# An antibody Fv against a Holdemania DUF3842 protein

The target was a DUF3842 family protein from Holdemania, and the sequence used may be just one domain of it. The site combined its N-terminal loop, an arginine-bearing helix, an acidic stretch and the end of the C-terminal helix.

Target sequence: MKKDAPLVVVIDGQGGMIGRKLCDQLLEGKPDLSLLALGTNSAATSAMLKGKAKQGATGENPVLVAARRAAVIAGPASIVVADSMLGEITPKMASAIGQSEAEKVLIPLNRCGILIAGVQDCPVDELIEKAAAMILKLIA

Starting Fv: VH: QVQLVESGAEVKKPGSSVKVSCKASGGLKRFSVYSWVRQAPGRGLEWMGRFLPSRGTANYAQNFPGRVTITADKSTSTVYMELRSLTSDDTAVYYCARSIQPDELDVWGQGTMVTVSS VL: AIRMTQSPSTLSASVGDRVTITCRASQTIDIFLAWYQQKPGKAPKLLIYDATTLQSGVPSRFSGSGSGTEFTLTISSLQPDDFATYYCQQFDSDYRFTFGQGTRLEIK

A model of the two together, with the target as the first chain:
């Protein structure tokens, strides 16, 4: 990936399917996008890398490092909540994401004890599509 | 191809302030970062601070306490650095520089000489 | 603030020599280190970022290594164009930079 474009970081955990679908839609819309796929576990990373994403890493430190230079951080809303995803999002990860200068584009899923007021009940695929469109508009 | 064009050389008295401009060809990019770096004659590089257009904010090196303000004007695609309470130690070439990713400086202006003398 | 210390301050070498410049950080900076080349009267030029990655258009005789607190710039076979001053630069978690004091590479 060339560094002459803003970096989009997609973070996901558990099975990685939200992250996978988001990465695929982003790269479909902008094939030369500078994109980094980060999994909280190896299954999530592998799921994202089996799609269109070309670079990825697993674990806490990759998230801490990437959050310092991302222009956009995207993923399920739980990525900003400490100890979410059954502890896969550590307090350090949540803090680094929240304190990052990146724009946060979060998919508002009502799960894992997270309820987001004002969000209408939509299929998850529609929420991912909206997030991808928002990101592509931000980096245009 | 991005170019950074700085304002011309300045001569200032001690105790005054200077405001150097840096115009970015092609506009200020939302996710680029615009830094100011100075270099006294025969000395090394000293980072002063930076401006982030996406947030409209700046942050500063700790060794210029309260003396530096970095601002931008999106309509003229220009970033400004104002240095106040000048002393002869502030005589230097002042560079603006840009990065797309925040961790390095890939495009540099040619520099603005600021001379502070009584 | 994180301090960056370069060594040596001045280095004399001949065309064809292999040279090594070291940069040490006062605390870990992971991979967030860049190297710059500066010739008299000119703005600095980015050579290497992320400690080891060559900037586009930089000759392959330049290489970077290291992580954490100790980093090295190597020029494998000096060319006449390489006589310049070299700076390292760190990027910290508060979005601040610090440059090393510089290494002047002179013709012997």

All structures and changes in binding described here came from computer prediction, with nothing measured at the bench. Binder residues are marked HC (heavy chain) or LC (light chain), and unmarked residues belong to the target. Numbering runs sequentially along each chain rather than following an antibody scheme. Each mutant was built on and compared with the working design, meaning the best one up to that point.

## The Pro6 patch and the Arg68/Glu101 edge

The first mutant was HC Phe31→Met/LC Phe91→Tyr. HC Phe31, in CDR-H1, lay against a mostly nonpolar patch formed by Pro6, Ala71, Glu103, Leu138 and Ile139. LC Phe91, in CDR-L3, touched Arg68 and hydrogen-bonded to it through its own backbone. The pair was computed to be strongly unfavorable, and no reliable binding pose emerged. Flexible methionine may have covered the patch less well than a ring, or the added hydroxyl may have lacked room.

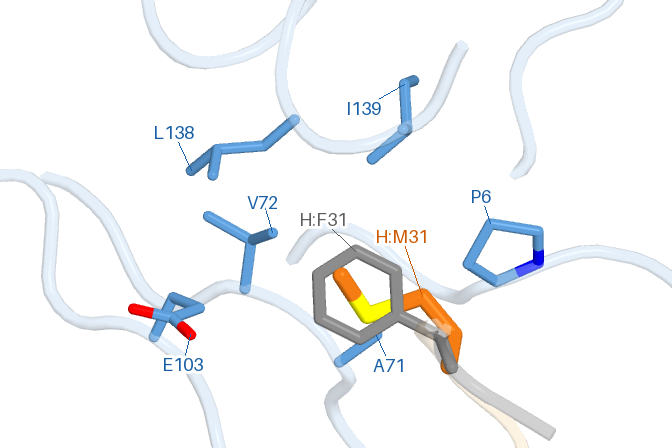
HC Phe31→Met near Pro6, Ala71, Leu138 and Ile139, with the old side chain in gray, the new one in orange and target residues in blue. Throughout, dashed lines are the polar contacts of just the one model drawn; some don't hold up in repeat predictions, and the text doesn't count them.

LC Ser93→Ala/LC Tyr95→Ala trimmed two CDR-L3 side chains. The serine only grazed Arg68, whereas the tyrosine lay against Arg68 and Glu101 and hydrogen-bonded to the Glu101 backbone. This mutant was computed to be highly unfavorable, and the Fv could not be placed with confidence. The tyrosine had more contacts to lose, making it the likelier cause.

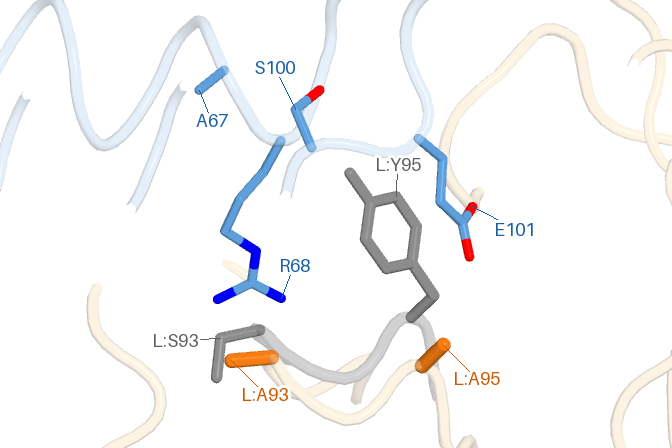
LC Ser93→Ala and LC Tyr95→Ala beside Arg68 and Glu101.

HC Ile100→Leu/LC Tyr95→Phe paired two conservative mutations. HC Ile100, in CDR-H3, rested along Asp4, Ala5 and Pro6, while LC Tyr95 spanned Arg68 and Glu101. Together they were computed to be unfavorable. The leucine no longer reached Pro6, and the phenylalanine kept its packing on Glu101 but lost both Arg68 and the hydrogen bond. The branching of the isoleucine and the tyrosine hydroxyl may each have mattered.

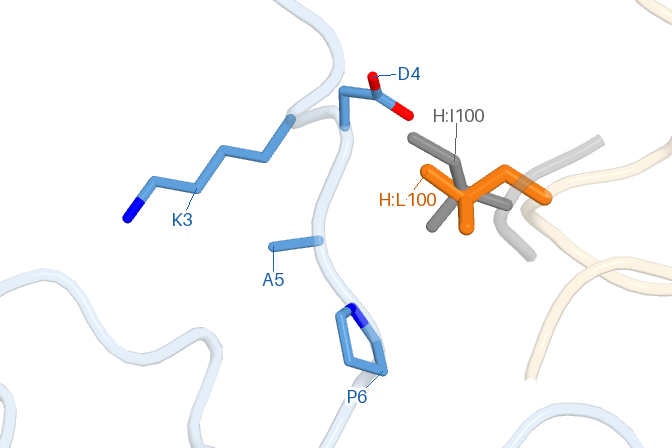
HC Ile100→Leu alongside Lys3, Asp4, Ala5 and Pro6.

In HC Leu52→Arg/LC Tyr95→Gly, both original residues touched Glu101, the leucine from CDR-H2 and the tyrosine from CDR-L3. The outcome was computed to be very unfavorable, with no dependable pose. An arginine could in principle pair with Glu101, so suspicion fell on the glycine, which removed a whole side chain and probably loosened the loop.

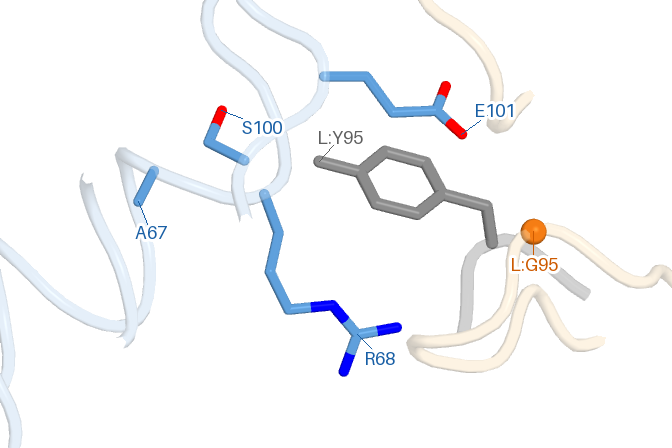
LC Tyr95→Gly near Ala67, Arg68, Ser100 and Glu101.

## CDR-H3 and the basic face

HC Gln101→Pro/LC Phe32→Ala altered CDR-H3 and CDR-L1. The glutamine leaned on Lys3 and hydrogen-bonded to the Ala5 backbone, and the phenylalanine covered Val65, Arg68 and Arg69 on the helix. Computed to be strongly unfavorable, the mutant had no well-defined pose. Proline cannot donate a hydrogen bond and alanine cannot cover a helix face, so either loss was a plausible cause.

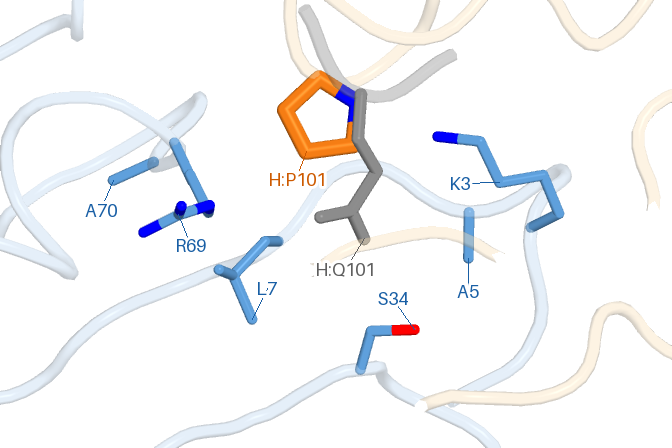
HC Gln101→Pro among Lys3, Ala5, Arg69 and Ala70.

HC Phe31→Tyr/HC Glu104→Asp added a hydroxyl to the ring on the Pro6 patch and shortened a CDR-H3 glutamate that both packed against Lys3 and formed a salt bridge with it. The combination was computed to be favorable and became the working design. HC Tyr31 touched only Pro6 and Ile139, and HC Asp104 kept the salt bridge without the packing. These sparser contacts did not explain the gain, and neither mutation could be credited alone, though both the ring and the negative charge had been preserved.

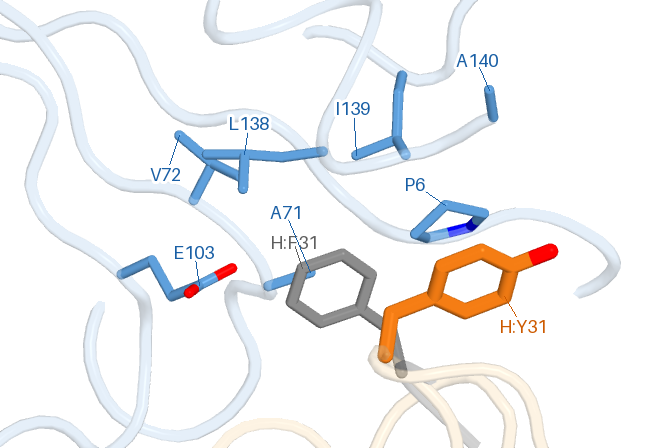
HC Phe31→Tyr near Pro6, Ala71, Leu138 and Ile139.

HC Pro102→Leu/LC Asp50→Leu put two leucines beside Arg69. The CDR-H3 proline packed against that arginine, and the CDR-L2 aspartate by now formed salt bridges with both Arg69 and Lys3. The change was computed to be highly unfavorable. The Fv shifted, and although HC Leu102 still met Arg69, LC Leu50 made only glancing contact. The salt bridge from HC Asp103 to Lys3 also disappeared. Removing an acid between two basic residues probably cost the design, and the proline may have helped shape its loop.

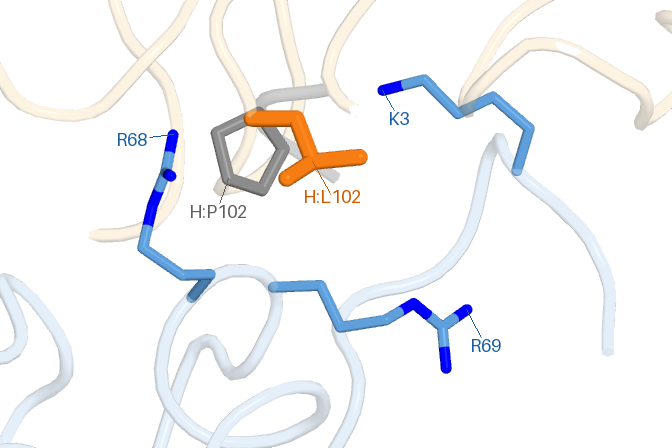
HC Pro102→Leu near Lys3, Arg68 and Arg69.

HC Asp103→Asn/LC Tyr95→Leu replaced the CDR-H3 acid that bridged Lys3 and Arg69, along with the tyrosine spanning Arg68 and Glu101. This was computed to be strongly unfavorable. The asparagine hydrogen-bonded to the Arg68 backbone in place of the two salt bridges, and the leucine touched only Glu101. Two further salt bridges, LC Asp30 to Arg68 and LC Asp50 to Lys3, were lost, suggesting that the charged contacts depended on one another.

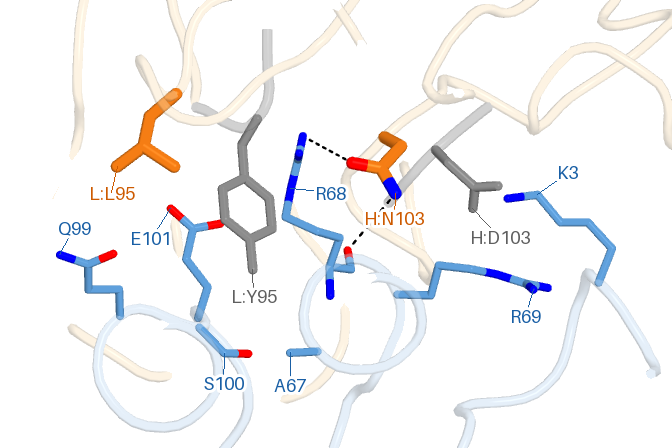
HC Asp103→Asn and LC Tyr95→Leu with Lys3, Arg68, Arg69 and Glu101.

## CDR-H2 and the N-terminal loop

HC Leu52→Glu/LC Tyr49→Gln changed the leucine against Glu101 and a framework tyrosine against Lys3. The pair was computed to be very unfavorable and yielded no trustworthy pose. A new carboxylate beside Glu101 would be expected to repel it, while glutamine offered the lysine no aromatic surface.

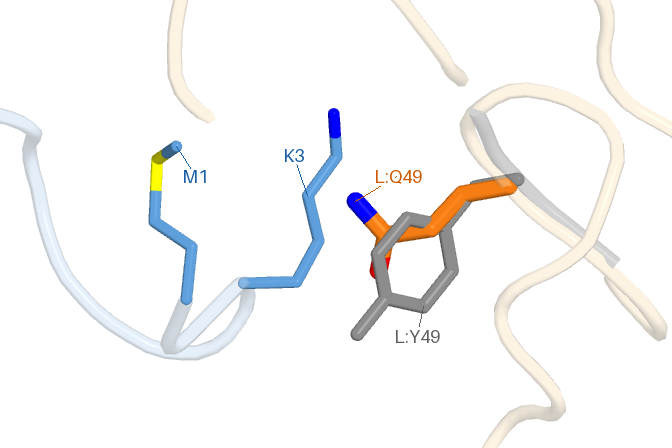
LC Tyr49→Gln near Met1 and Lys3, with the mutant overlaid on the working design's pose.

HC Gln101→Tyr/LC Phe32→Gln exchanged an amide for a ring and a ring for an amide. HC Gln101 then touched Lys3 and hydrogen-bonded to the backbones of Lys2 and Ala5, while LC Phe32 lay on Val65 and Arg68. The exchange was computed to be strongly unfavorable, leaving the placement of the Fv uncertain. Tyrosine probably could not reproduce the glutamine's backbone bonds, and glutamine was a poor chemical match for Val65.

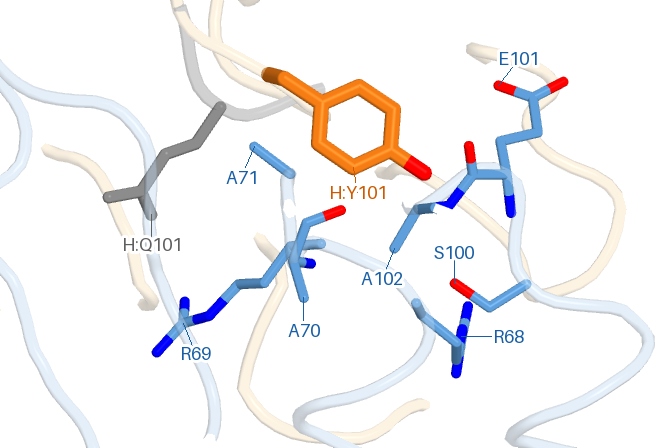
HC Gln101→Tyr near Arg68, Arg69, Ala70 and Glu101, with the mutant superposed on the working design's pose.

HC Leu52→Arg/HC Pro53→Leu changed adjacent CDR-H2 residues. The leucine packed on Glu101, and the proline had no consistent contact with the target. This mutant was computed to be favorable, and both mutations entered the working design. HC Arg52 kept the packing, added a salt bridge to Glu101 and hydrogen-bonded to the Ala70 backbone. HC Arg55 gave up backbone bonds to Ser100 and Glu101 but also escaped a like-charge encounter with Lys104. The arginine's new contacts offered the simplest explanation, though HC Leu53, still clear of the target, may have reshaped the loop. The result also pointed to LC Gly95 as the trouble in the earlier HC Arg52 mutant.

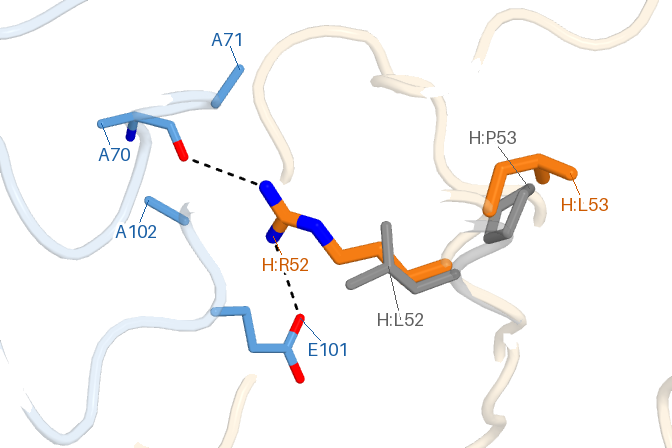
HC Leu52→Arg and HC Pro53→Leu near Ala70, Ala71, Glu101 and Ala102.

## The aromatic contacts and their charged neighbors

HC Tyr31→Gly/LC Asp92→Asn removed the ring resting on Pro6 and Ile139 and neutralized a CDR-L3 residue whose backbone hydrogen-bonded to Arg68. It was computed to be highly unfavorable, and no credible pose was found. Asparagine could in principle keep a backbone bond, so the uncovered patch seemed the likelier cause, although the charge near Arg68 may also have counted.

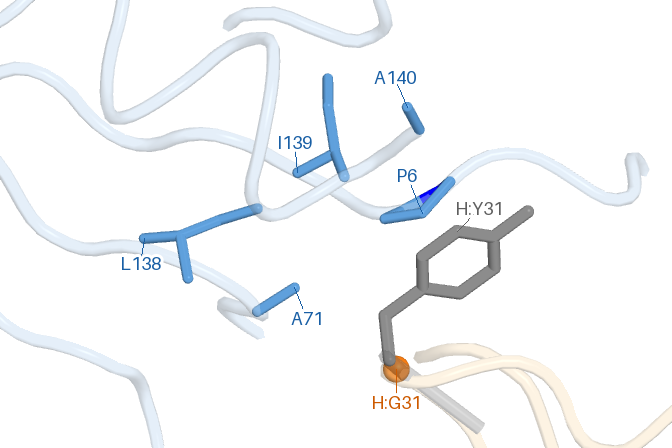
HC Tyr31→Gly beside Pro6, Leu138 and Ile139.

LC Phe32→Thr/LC Asp50→Ile replaced the ring over Val65, Arg68 and Arg69 and the acid paired with Lys3 and Arg69. These mutations were computed to be unfavorable. The threonine hydrogen-bonded to Arg68 and both new residues touched Arg69, but the Val65 contact and the aspartate's salt bridges were gone. HC Gln101 left Lys3 and bonded to Arg69, and HC Asp103 also lost Lys3. The new hydrogen bonds apparently did not make up for the missing ring and charge.

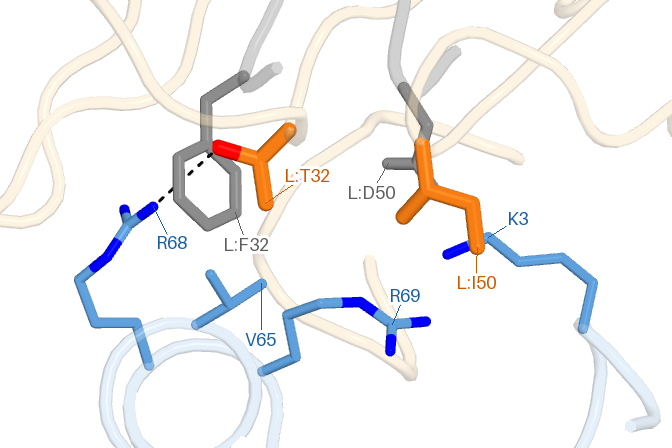
LC Phe32→Thr and LC Asp50→Ile with Lys3, Val65, Arg68 and Arg69.

HC Arg52→Leu/LC Tyr95→Arg moved a positive charge from one chain to the other. HC Arg52 had engaged Glu101 and the Ala70 backbone, and LC Tyr95 had engaged Arg68 and Glu101. The move was computed to be unfavorable. LC Arg95 formed its own salt bridge with Glu101 and bonded to the Gln99 backbone, but did not pack on Arg68. HC Leu52 merely touched Glu101, and HC Gln101 lost its hold on the N-terminal loop. Which position supplied the charge therefore seemed to matter.

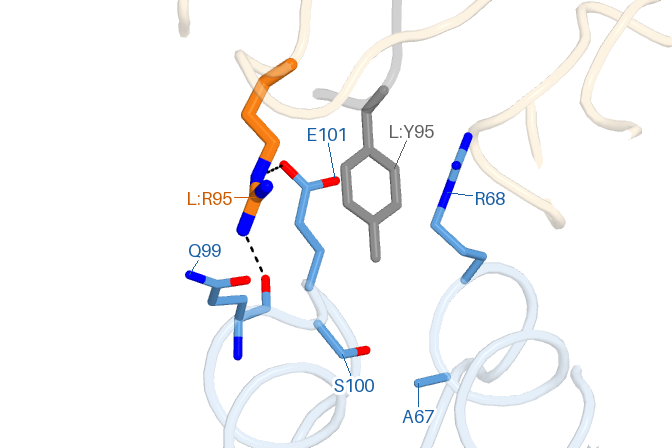
LC Tyr95→Arg near Arg68, Gln99, Ser100 and Glu101.

HC Tyr31→Phe/LC Phe91→Gln restored the original ring in place of the tyrosine on Pro6 and Ile139, and changed a residue bonded to Arg68 through its backbone. The result was computed to be strongly unfavorable. HC Phe31 spread across more of the patch and LC Gln91 kept the backbone bond, so the local contacts did not account for the drop. Elsewhere, HC Arg52 lost Ala70, HC Gln101 lost Lys2, and HC Arg55 again approached Lys104. LC Phe91 may have supported the surrounding loops, but the reversion could also have contributed.

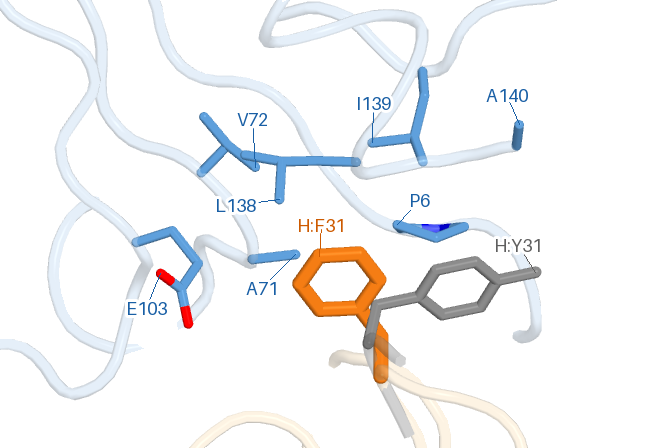
HC Tyr31→Phe near Pro6, Ala71, Val72, Glu103, Leu138 and Ile139.

HC Asp104→Asn/LC Tyr95→Arg neutralized an acid paired with Lys3 and replaced the tyrosine on Arg68 and Glu101, this time with HC Arg52 in place. The mutant was computed to be very unfavorable. HC Asn104 made no lasting contact, while LC Arg95 again reached Glu101 and the Gln99 backbone. HC Arg52 lost Ala70, and HC Gln101 lost Lys2 and Lys3. Another arginine at Glu101 apparently could not offset the missing ring and the weakened hold on Lys3.

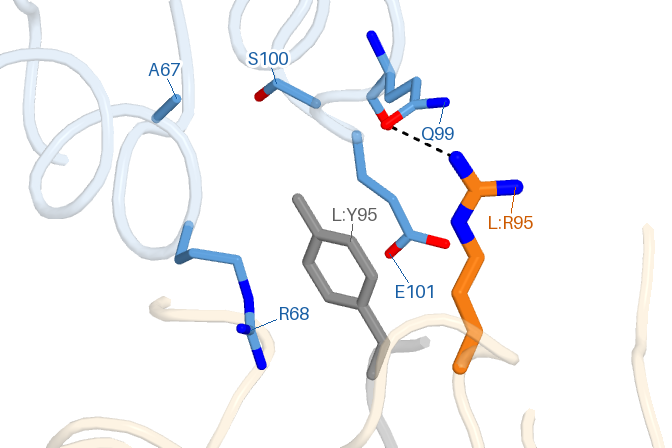
LC Tyr95→Arg with Ala67, Arg68, Gln99 and Glu101.

HC Arg50→Lys/LC Tyr49→Met changed a CDR-H2 residue that formed a salt bridge with Glu101, together with the framework ring against Lys3. The pair was computed to be highly unfavorable. Both contacts survived, but HC Arg52 lost its bond to Ala70, HC Asp103 its salt bridge to Arg69, and LC Tyr95 its bond to the Glu101 backbone. The flat guanidinium and aromatic groups may have positioned their neighbors in ways that flexible substitutes could not.

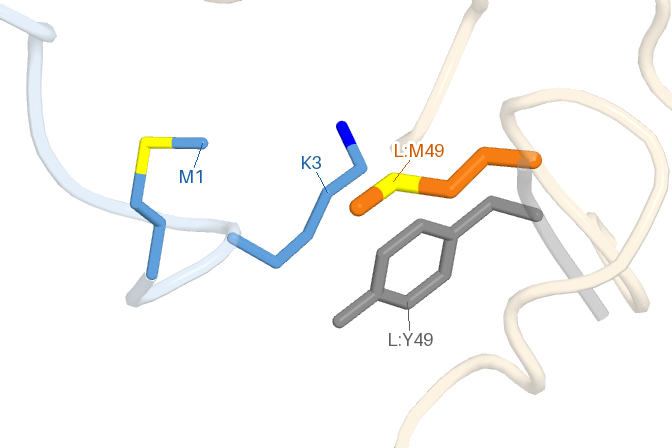
LC Tyr49→Met beside Met1 and Lys3.

## The resulting interface

The best design overall carried HC Phe31→Tyr/HC Leu52→Arg/HC Pro53→Leu/HC Glu104→Asp on an unchanged light chain. It was computed to be far more favorable than the starting Fv, with a confidently predicted interface.

Final Fv: VH: QVQLVESGAEVKKPGSSVKVSCKASGGLKRYSVYSWVRQAPGRGLEWMGRFRLSRGTANYAQNFPGRVTITADKSTSTVYMELRSLTSDDTAVYYCARSIQPDDLDVWGQGTMVTVSS VL: AIRMTQSPSTLSASVGDRVTITCRASQTIDIFLAWYQQKPGKAPKLLIYDATTLQSGVPSRFSGSGSGTEFTLTISSLQPDDFATYYCQQFDSDYRFTFGQGTRLEIK

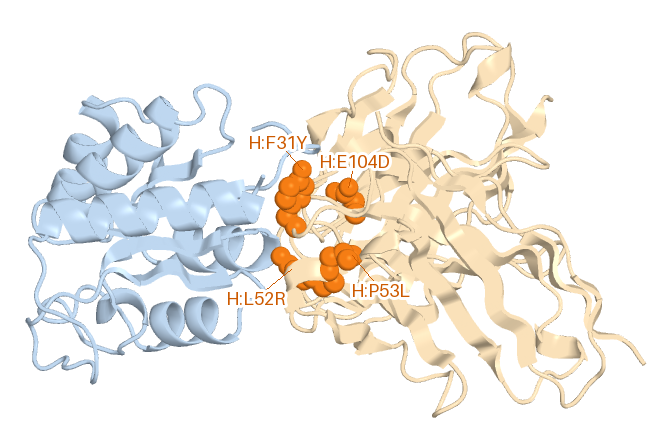
The whole final complex, with the target in pale blue, the binder in pale orange and the side chains that differ from the start as orange spheres.

## What the target wanted from a binder

Because mutations came in pairs, preferences at single positions remained inferences. Overall, the predictions favored matching charge on both sides of the site. Lys3 and Arg69 were met by acids at HC Asp103 and LC Asp50, with HC Asp104 also on Lys3. Glu101 was met by HC Arg50 and HC Arg52, the latter also reaching the Ala70 backbone.

They also favored aromatic side chains around those charges: HC Tyr31 on Pro6 and Ile139, LC Phe32 on the helix, LC Tyr49 on Lys3, LC Phe91 near Arg68, and LC Tyr95 across Arg68 and Glu101. Every mutant that replaced LC Tyr95 was computed to be unfavorable, even with phenylalanine. In CDR-H3, the predictions favored branched HC Ile100 and hydrogen-bonding HC Gln101 along the N-terminal loop, with HC Pro102 against Arg69.

The changes to avoid, by these predictions, were neutralizing the acids facing Lys3 and Arg69, placing an acid beside Glu101, and trading rings for small or flexible side chains, even where the immediate contact survived.